# Reading the interface of a minibinder against a TerB family protein

The starting design is a 72-residue minibinder that lays two helices against a TerB family tellurite resistance protein from Ignavibacteriota, possibly a single domain of it.

Target: MELTYKDKSEFLRGFLTLIRKDGAICNYERKMALIIGRHFGFAEDFCIEALDTLLENEYISEAPPVFSNREVARYFISETYNILEQIHELSLAELKWLDSVSQANHIDRRNFPFLLQLSENY

Starting binder: SEEERRERLFKEAALSMDEMAEEIRKLLEELEEAEEEGDEEKKRRIERKIRKILFVIAFMQALLKFLEASSQ

A model of the two together, with the target as the first chain:
């Protein structure tokens, strides 16, 4: 399956949302965002500006990424969960965010067993 | 070409991840020192730094695997 330009943009935006949650962006997160952006064909100065404004804007939108098809969205949700769980960084806020990604991409949360705990309180 | 762009991404990512691995090694040494000092706040701060780097590595690895699978 091929990533469209929209998928690349949303993938990057999702990554930036996740690294921003701690309120600080380390040099490695910045470097990786620039590598990803370059590969996806984004202008370097645009990516640098986006990263710089990310740190200065306390109310940056956490709107979920929306992909061109559900297979891309499913991959993003599942892999992000696996990564966060593996490094013991999975919080309720991140689970709710992943649920919002599922909803925004029209995927029933029952497709992700790890989201079922939210449905009991949602 | 798409293959050349993909190969350049893999090379850049690998080099960056090697740098991150070295930084994690240094942070693990600092974590040991914080544990010996009993400084729980410093310990948590170092652990958070390590987890941020691990997230970057894991996310890049997931992207690389996805791109390889989509090229078949």
């Amino acid at each position: 399956m091929e990533l469209t330009y929209k998928d690349k943009s949303e993938f990057l935006r999702g990554f930036l949302t996740l690294i921003r949650k701690d309120g600080a962006i380390c040099n490695y997160e910045r470097k990786m965002a620039l590598i990803i952006g370059r590969h996806f064909g984004f202008a370097e100065d645009f990516c640098i500006e986006a990263l710089d404004t990310l740190l200065e804007n306390e109310y940056i939108s956490e709107a979920p990424p929306v992909f061109s098809n559900r297979e891309v969205a499913r991959y993003f949700i599942s892999e992000t969960y696996n990564i966060l769980e593996q490094i013991h960084e999975l919080s309720l806020a991140e689970l709710k965010w992943l649920d919002s990604v599922s909803q925004a991409n029209h995927i029933d949360r029952r497709n992700f067993p790890f989201l079922l705990q939210l449905s009991e309180n949602y | 070409s798409e293959e050349e762009r993909r190969e350049r991404l893999f090379k850049e990512a690998a080099l960056s991840m090697d740098e991150m691995a070295e930084e994690i090694r240094k942070l693990l040494e600092e974590l040991e020192e914080a544990e010996e000092e009993g400084d729980e706040e410093k310990k948590r701060r170092i652990e958070r730094k390590i987890r941020k780097i691990l997230f970057v590595i894991a996310f890049m690895q997931a992207l690389l695997k996805f791109l390889e699978a989509s090229s078949q």

Binder helix 2 sets Phe55, Val56, Phe59, Met60 and Leu63 into a largely hydrophobic surface, while helix 1 runs alongside target Tyr28, Lys31, Ile35, Arg38 and His39. All structures and binding changes here are computed, not measured. Each round tests a mutation on the reference, the best design up to that point.

## 1. Phe10Asn

Put simply, Phe10Asn is predicted to make this binder stick less tightly. No reliable pose emerges, and binder Phe10 has no steady target contact to lose, so the contacts offer no explanation. Asparagine's poor helix propensity may matter.

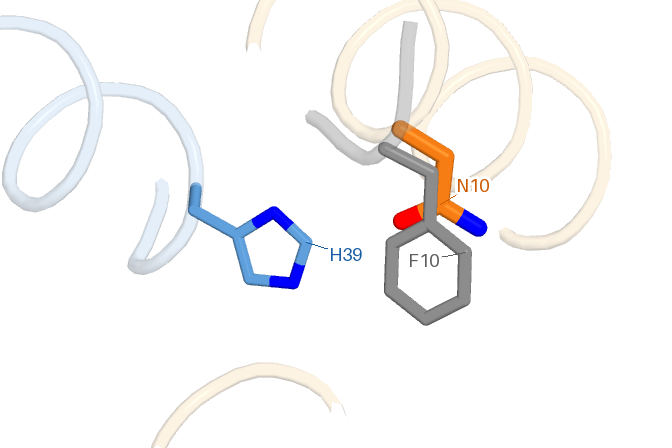
Phe10Asn near target His39, with the old side chain gray, the new one orange and target residues blue. These views use one predicted model apiece and draw its polar contacts as dashes; the text goes by what most predictions agree on, which may be fewer bonds.

## 2. Val56Pro

With Val56Pro, the modelled complex forms less readily. Binder Val56 rests against target Tyr28, Glu29 and Met32. The variant cannot be placed with confidence, but proline lacks a backbone NH and probably distorts helix 2 in the middle of the interface.

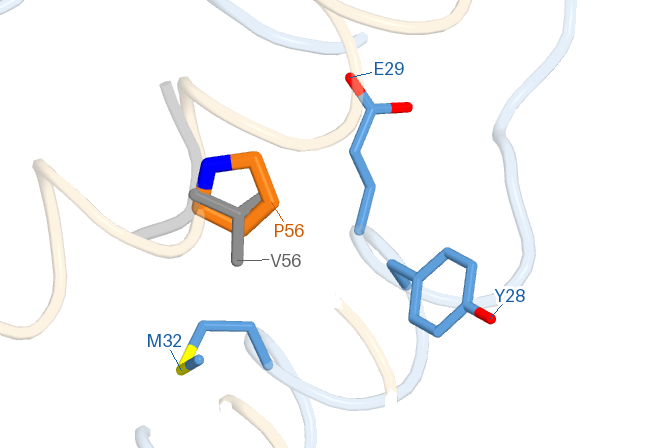
Val56Pro with target Tyr28, Glu29 and Met32.

## 3. Ser16Asp

Incorporating Ser16Asp is expected to reduce affinity. Binder Ser16 touches target Lys31, so an acid might seem a natural partner, yet no dependable pose results. Nearby target Met32 and Ile35 may make this spot too greasy for a carboxylate.

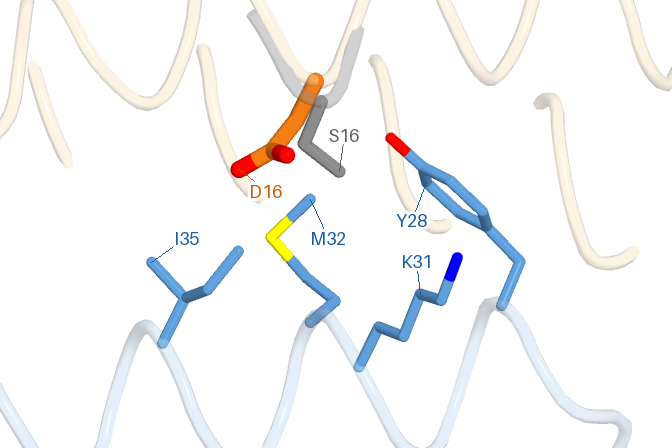
Ser16Asp with target Tyr28, Lys31, Met32 and Ile35.

## 4. Leu63Gln

In silico, the Leu63Gln variant's affinity falls far below the reference's. Binder Leu63 nestles among target Phe11, Ile36 and Phe40. The new pose is uncertain, but burying an amide among these nonpolar groups would likely cost hydrogen bonds to water with nothing in return.

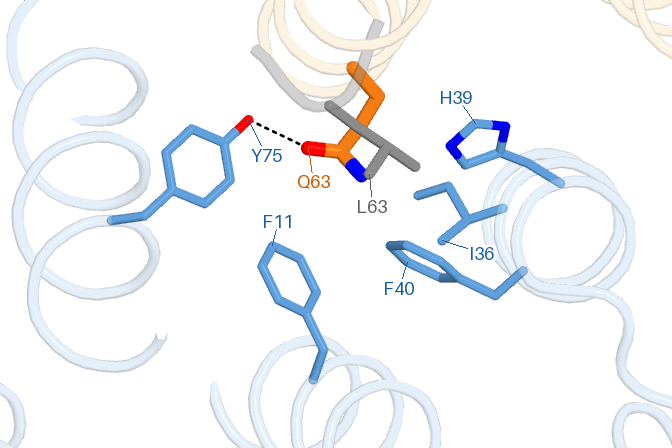
Leu63Gln with target Phe11, Ile36, His39, Phe40 and Tyr75.

## 5. Lys52His

Lys52His is predicted to loosen the binder's hold greatly. Binder Lys52 forms salt bridges with target Asp22 and Glu29, hydrogen-bonds to the Ala24 backbone and touches Cys26. The variant has no trustworthy pose; histidine, shorter and mostly neutral, presumably cannot serve this acidic site.

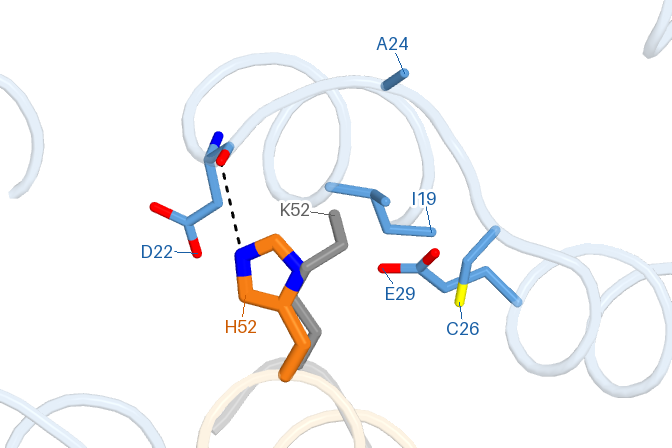
Lys52His with target Ile19, Asp22, Ala24, Cys26 and Glu29.

## 6. Glu23Phe

After Glu23Phe, the complex is computed to form less readily. Both side chains lie against target Tyr28, so the ring finds no new partner. Elsewhere, binder Arg51 trades its salt bridge with target Glu89 for contact with Ile87, and binder Ala62 leaves target Glu79, which may contribute.

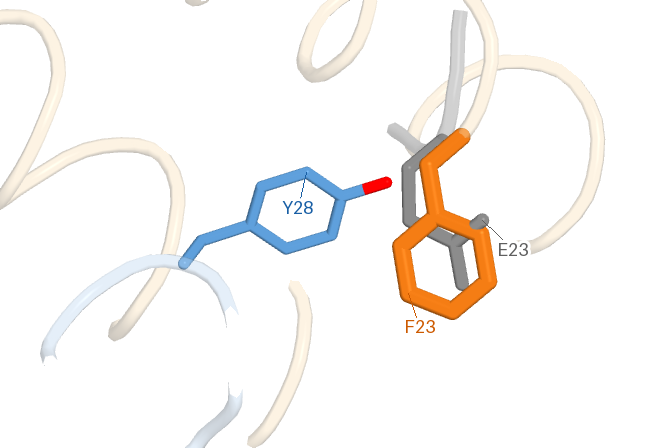
Glu23Phe beside target Tyr28.

## 7. Arg51Tyr

Introducing Arg51Tyr lowers the predicted affinity. Binder Arg51 pairs with target Glu89, a charge interaction that tyrosine cannot supply. That is the likely cost, though the variant's placement is too uncertain to confirm it.

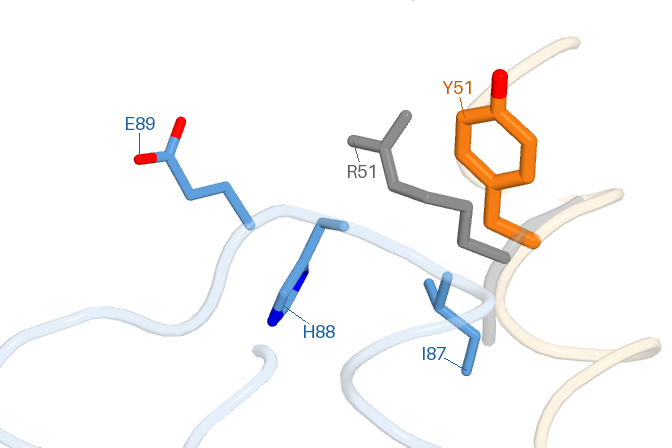
Arg51Tyr with target Ile87, His88 and Glu89.

## 8. Ala58Leu

In silico, the Ala58Leu variant's affinity improves over the reference, and the mutation is kept. Either residue contacts target Ile83, but leucine probably covers more of it. Binder Ala62 also settles against target Tyr75, while binder Phe59 and Leu67 lose touch with target Ile36 and His39, respectively.

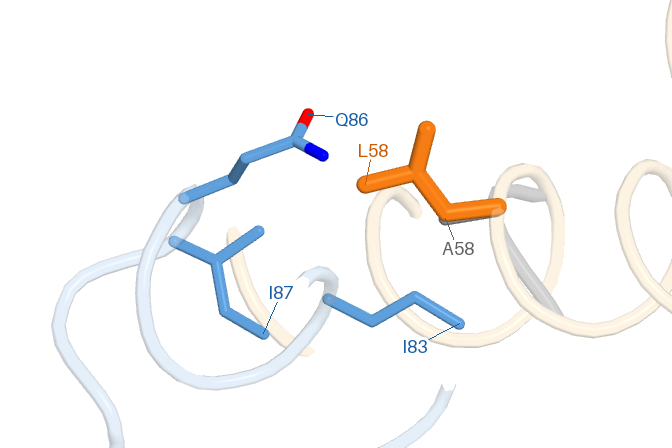
Ala58Leu with target Ile83, Gln86 and Ile87.

## 9. Leu9Phe

Put simply, Leu9Phe should make the binder stick more tightly, going by the prediction. Binder Leu9 reaches only target His39, whereas phenylalanine spans His39 and Ile35. The broader ring plausibly buries more surface, and it joins Leu58 in the reference.

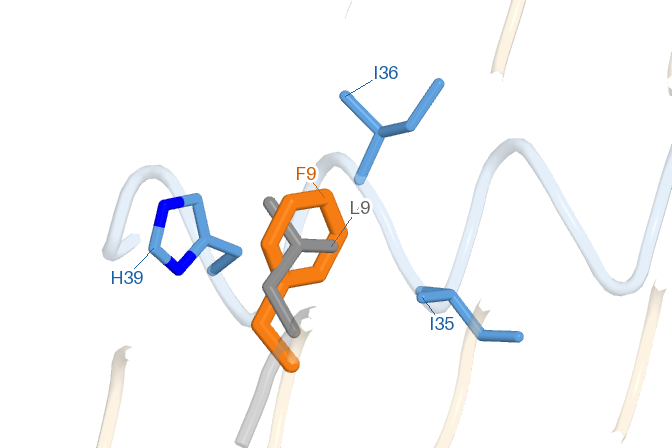
Leu9Phe with target Ile35, Ile36 and His39.

## 10. Met60Gln

With Met60Gln, the modelled complex forms far less readily. Binder Met60 lies across target Met32 and Ile36; glutamine keeps only Met32, and the salt bridge from binder Arg51 to target Glu89 also goes. The side chains are similar in size, which points to polarity as the problem.

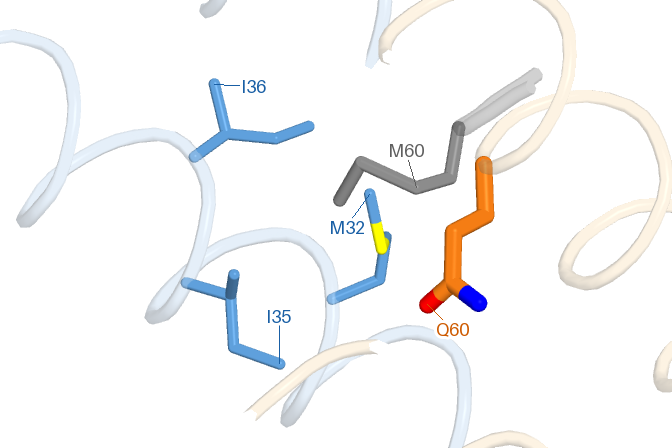
Met60Gln with target Met32, Ile35 and Ile36.

## 11. Ser16Leu

Incorporating Ser16Leu is expected to boost affinity, so it is carried forward. Serine only grazes target Lys31, Met32 and Ile35, while leucine fits against them all and adds Tyr28. Some neighboring contacts rearrange, including the loss of binder Met60's with target Ile36. Together with Ser16Asp, this suggests an underfilled hydrophobic patch.

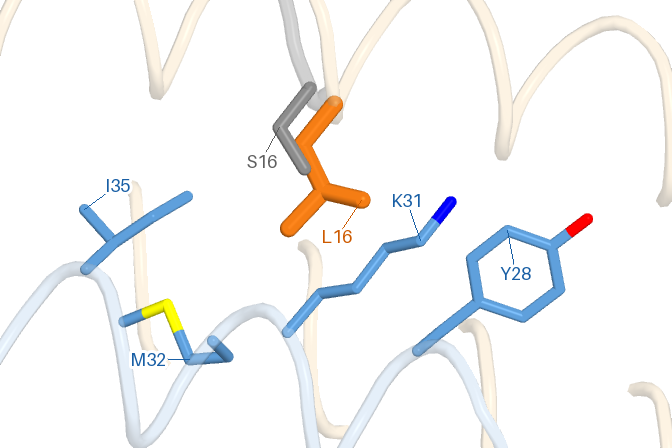
Ser16Leu with target Tyr28, Lys31, Met32 and Ile35.

## 12. Ala13Val

The Ala13Val variant's computed affinity is on par with the reference, which stays unchanged. Binder Ala13 has no lasting target contact, and valine merely brushes target Ile35, apparently too lightly to matter.

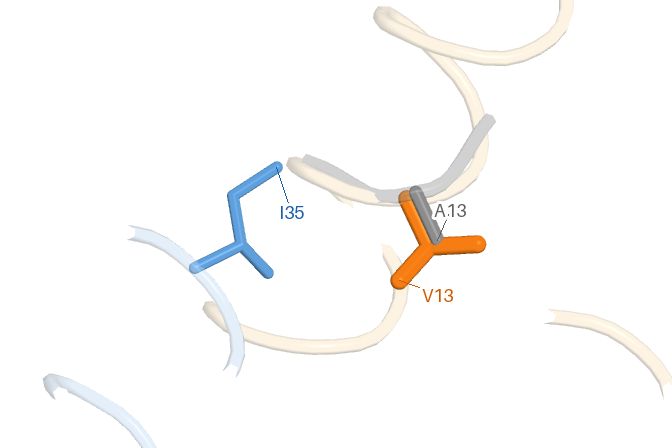
Ala13Val near target Ile35.

## 13. Ala62Glu

Ala62Glu is predicted to make the binder stick less tightly. Binder Ala62 touches target Glu79 and hydrogen-bonds through its backbone to Tyr75. Glutamate keeps that bond and reaches target Ile83, but brings its charge close to Glu79, where repulsion is likely. Binder Arg51 also loses its salt bridge.

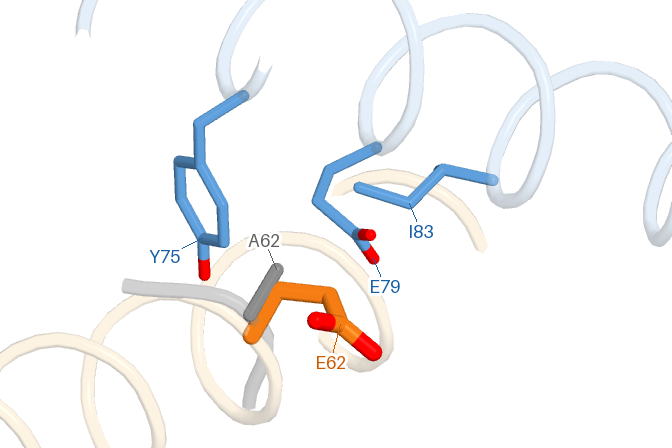
Ala62Glu with target Tyr75, Glu79 and Ile83.

## 14. Phe59Met

Once Phe59Met is made, the modelled complex forms less readily. Binder Phe59 sits among target Phe11, Phe15, Met32, Phe76 and Ile83. Methionine gives up Phe11 and Phe76, and binder Leu54 slips off target Ile87. A slim, flexible chain seems to fill this aromatic pocket less well than a ring.

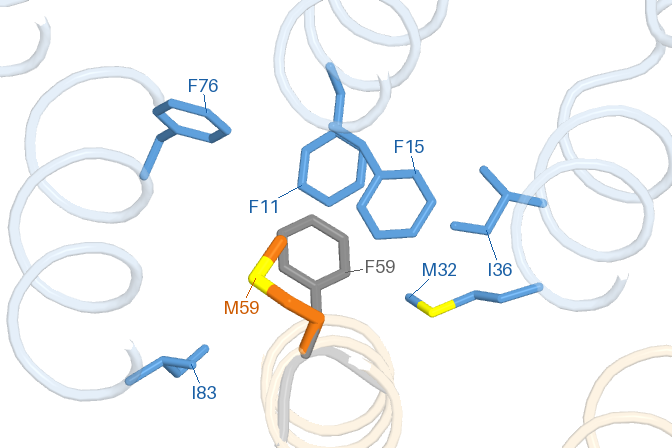
Phe59Met with target Phe11, Phe15, Met32, Ile36, Phe76 and Ile83.

## 15. Ala13Gly

Incorporating Ala13Gly leaves predicted affinity about the same, and the reference keeps alanine. Glycine has only a marginal contact with target Ile35. Binder Phe59 loses target Phe76 here too, without evident cost, so that contact alone probably does not explain the previous round.

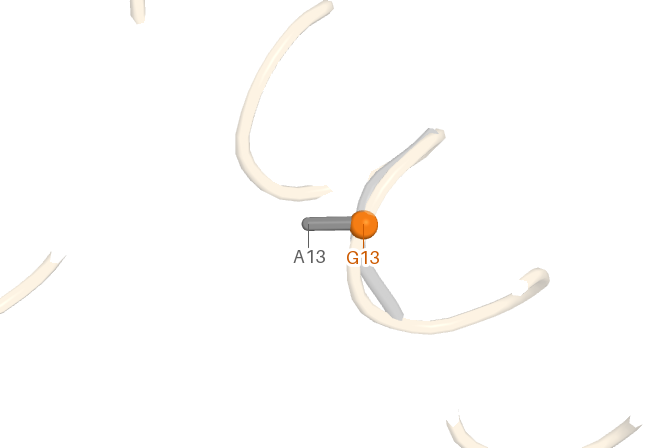
Ala13Gly, with no target residue close enough to draw.

## 16. Glu12Tyr

In silico, the Glu12Tyr variant's affinity declines sharply relative to the reference. Binder Glu12 leans on target Ile35 and forms a salt bridge with Arg38. Tyrosine retains the Ile35 contact but loses the bridge, the likeliest cause. Binder Ser70's hydrogen bond to the target Met1 backbone also disappears.

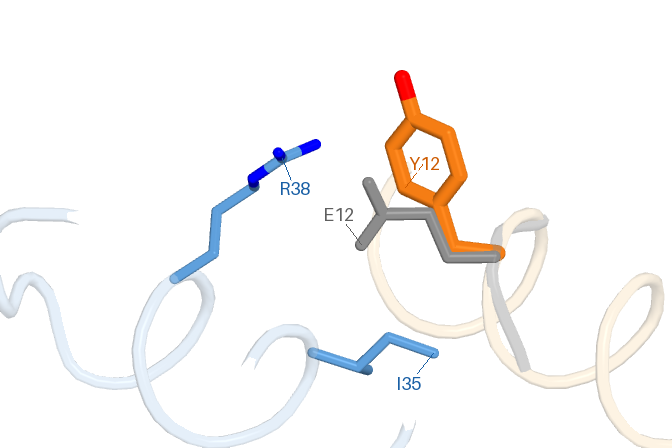
Glu12Tyr with target Ile35 and Arg38.

## 17. Glu12Lys

Put simply, Glu12Lys makes the binder stick far less tightly in the model. Again the contact with target Ile35 survives and the Arg38 bridge does not; binder Arg51 also parts from target Glu89. Since neutral and positive replacements both fare poorly, the negative charge appears to be what counts.

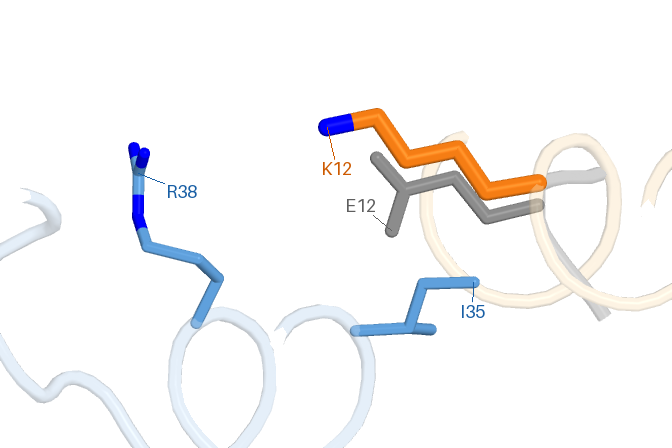
Glu12Lys with target Ile35 and Arg38.

## 18. Ala62Val

With Ala62Val, the complex is predicted to form less readily. Valine keeps the backbone bond to target Tyr75 and the Glu79 contact, and adds packing against Tyr75 and Ile83, although binder Ser70 loses its bond to target Met1. With glutamate also unfavorable, there may be little room beyond alanine; valine's branching also suits helices poorly.

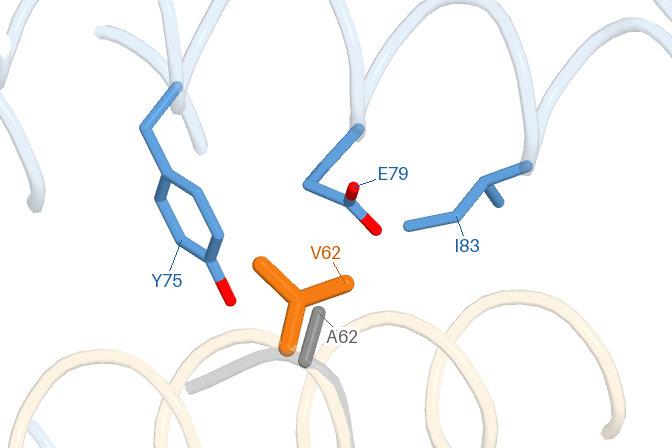
Ala62Val with target Tyr75, Glu79 and Ile83.

## The final design and what the target wants

The best design carries Leu9Phe + Ser16Leu + Ala58Leu. It has a confidently modelled interface and is predicted to bind far better than the start.

Final binder: SEEERRERFFKEAALLMDEMAEEIRKLLEELEEAEEEGDEEKKRRIERKIRKILFVILFMQALLKFLEASSQ

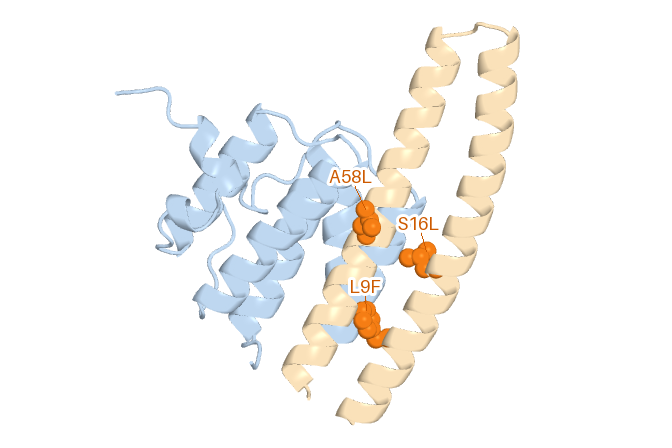
The final complex, with the target pale blue, the binder pale orange and side chains that differ from the start as orange spheres.

The predictions favor a hydrophobic core on binder helix 2: an aromatic ring at 59, nonpolar side chains at 60 and 63, and valine over proline at 56. Binder Phe55 and Phe66 also make broad contacts, but are untested. The gains come from larger hydrophobic residues where the start already touches the target: phenylalanine at 9 over target Ile35 and His39, leucine at 16 against target Tyr28, Lys31, Met32 and Ile35, and leucine at 58 on target Ile83.

Around that core, the predictions favor matched charges: binder Glu12 with target Arg38, binder Lys52 with target Asp22 and Glu29 and, with a smaller penalty for replacement, binder Arg51 with target Glu89. They disfavor amides at 60 and 63, an acid at 16 or 62, and asparagine in place of binder Phe10. Extra hydrophobic bulk does not help everywhere: binder position 62 prefers alanine, 23 prefers glutamate to phenylalanine, and 13 is indifferent among the small residues tried.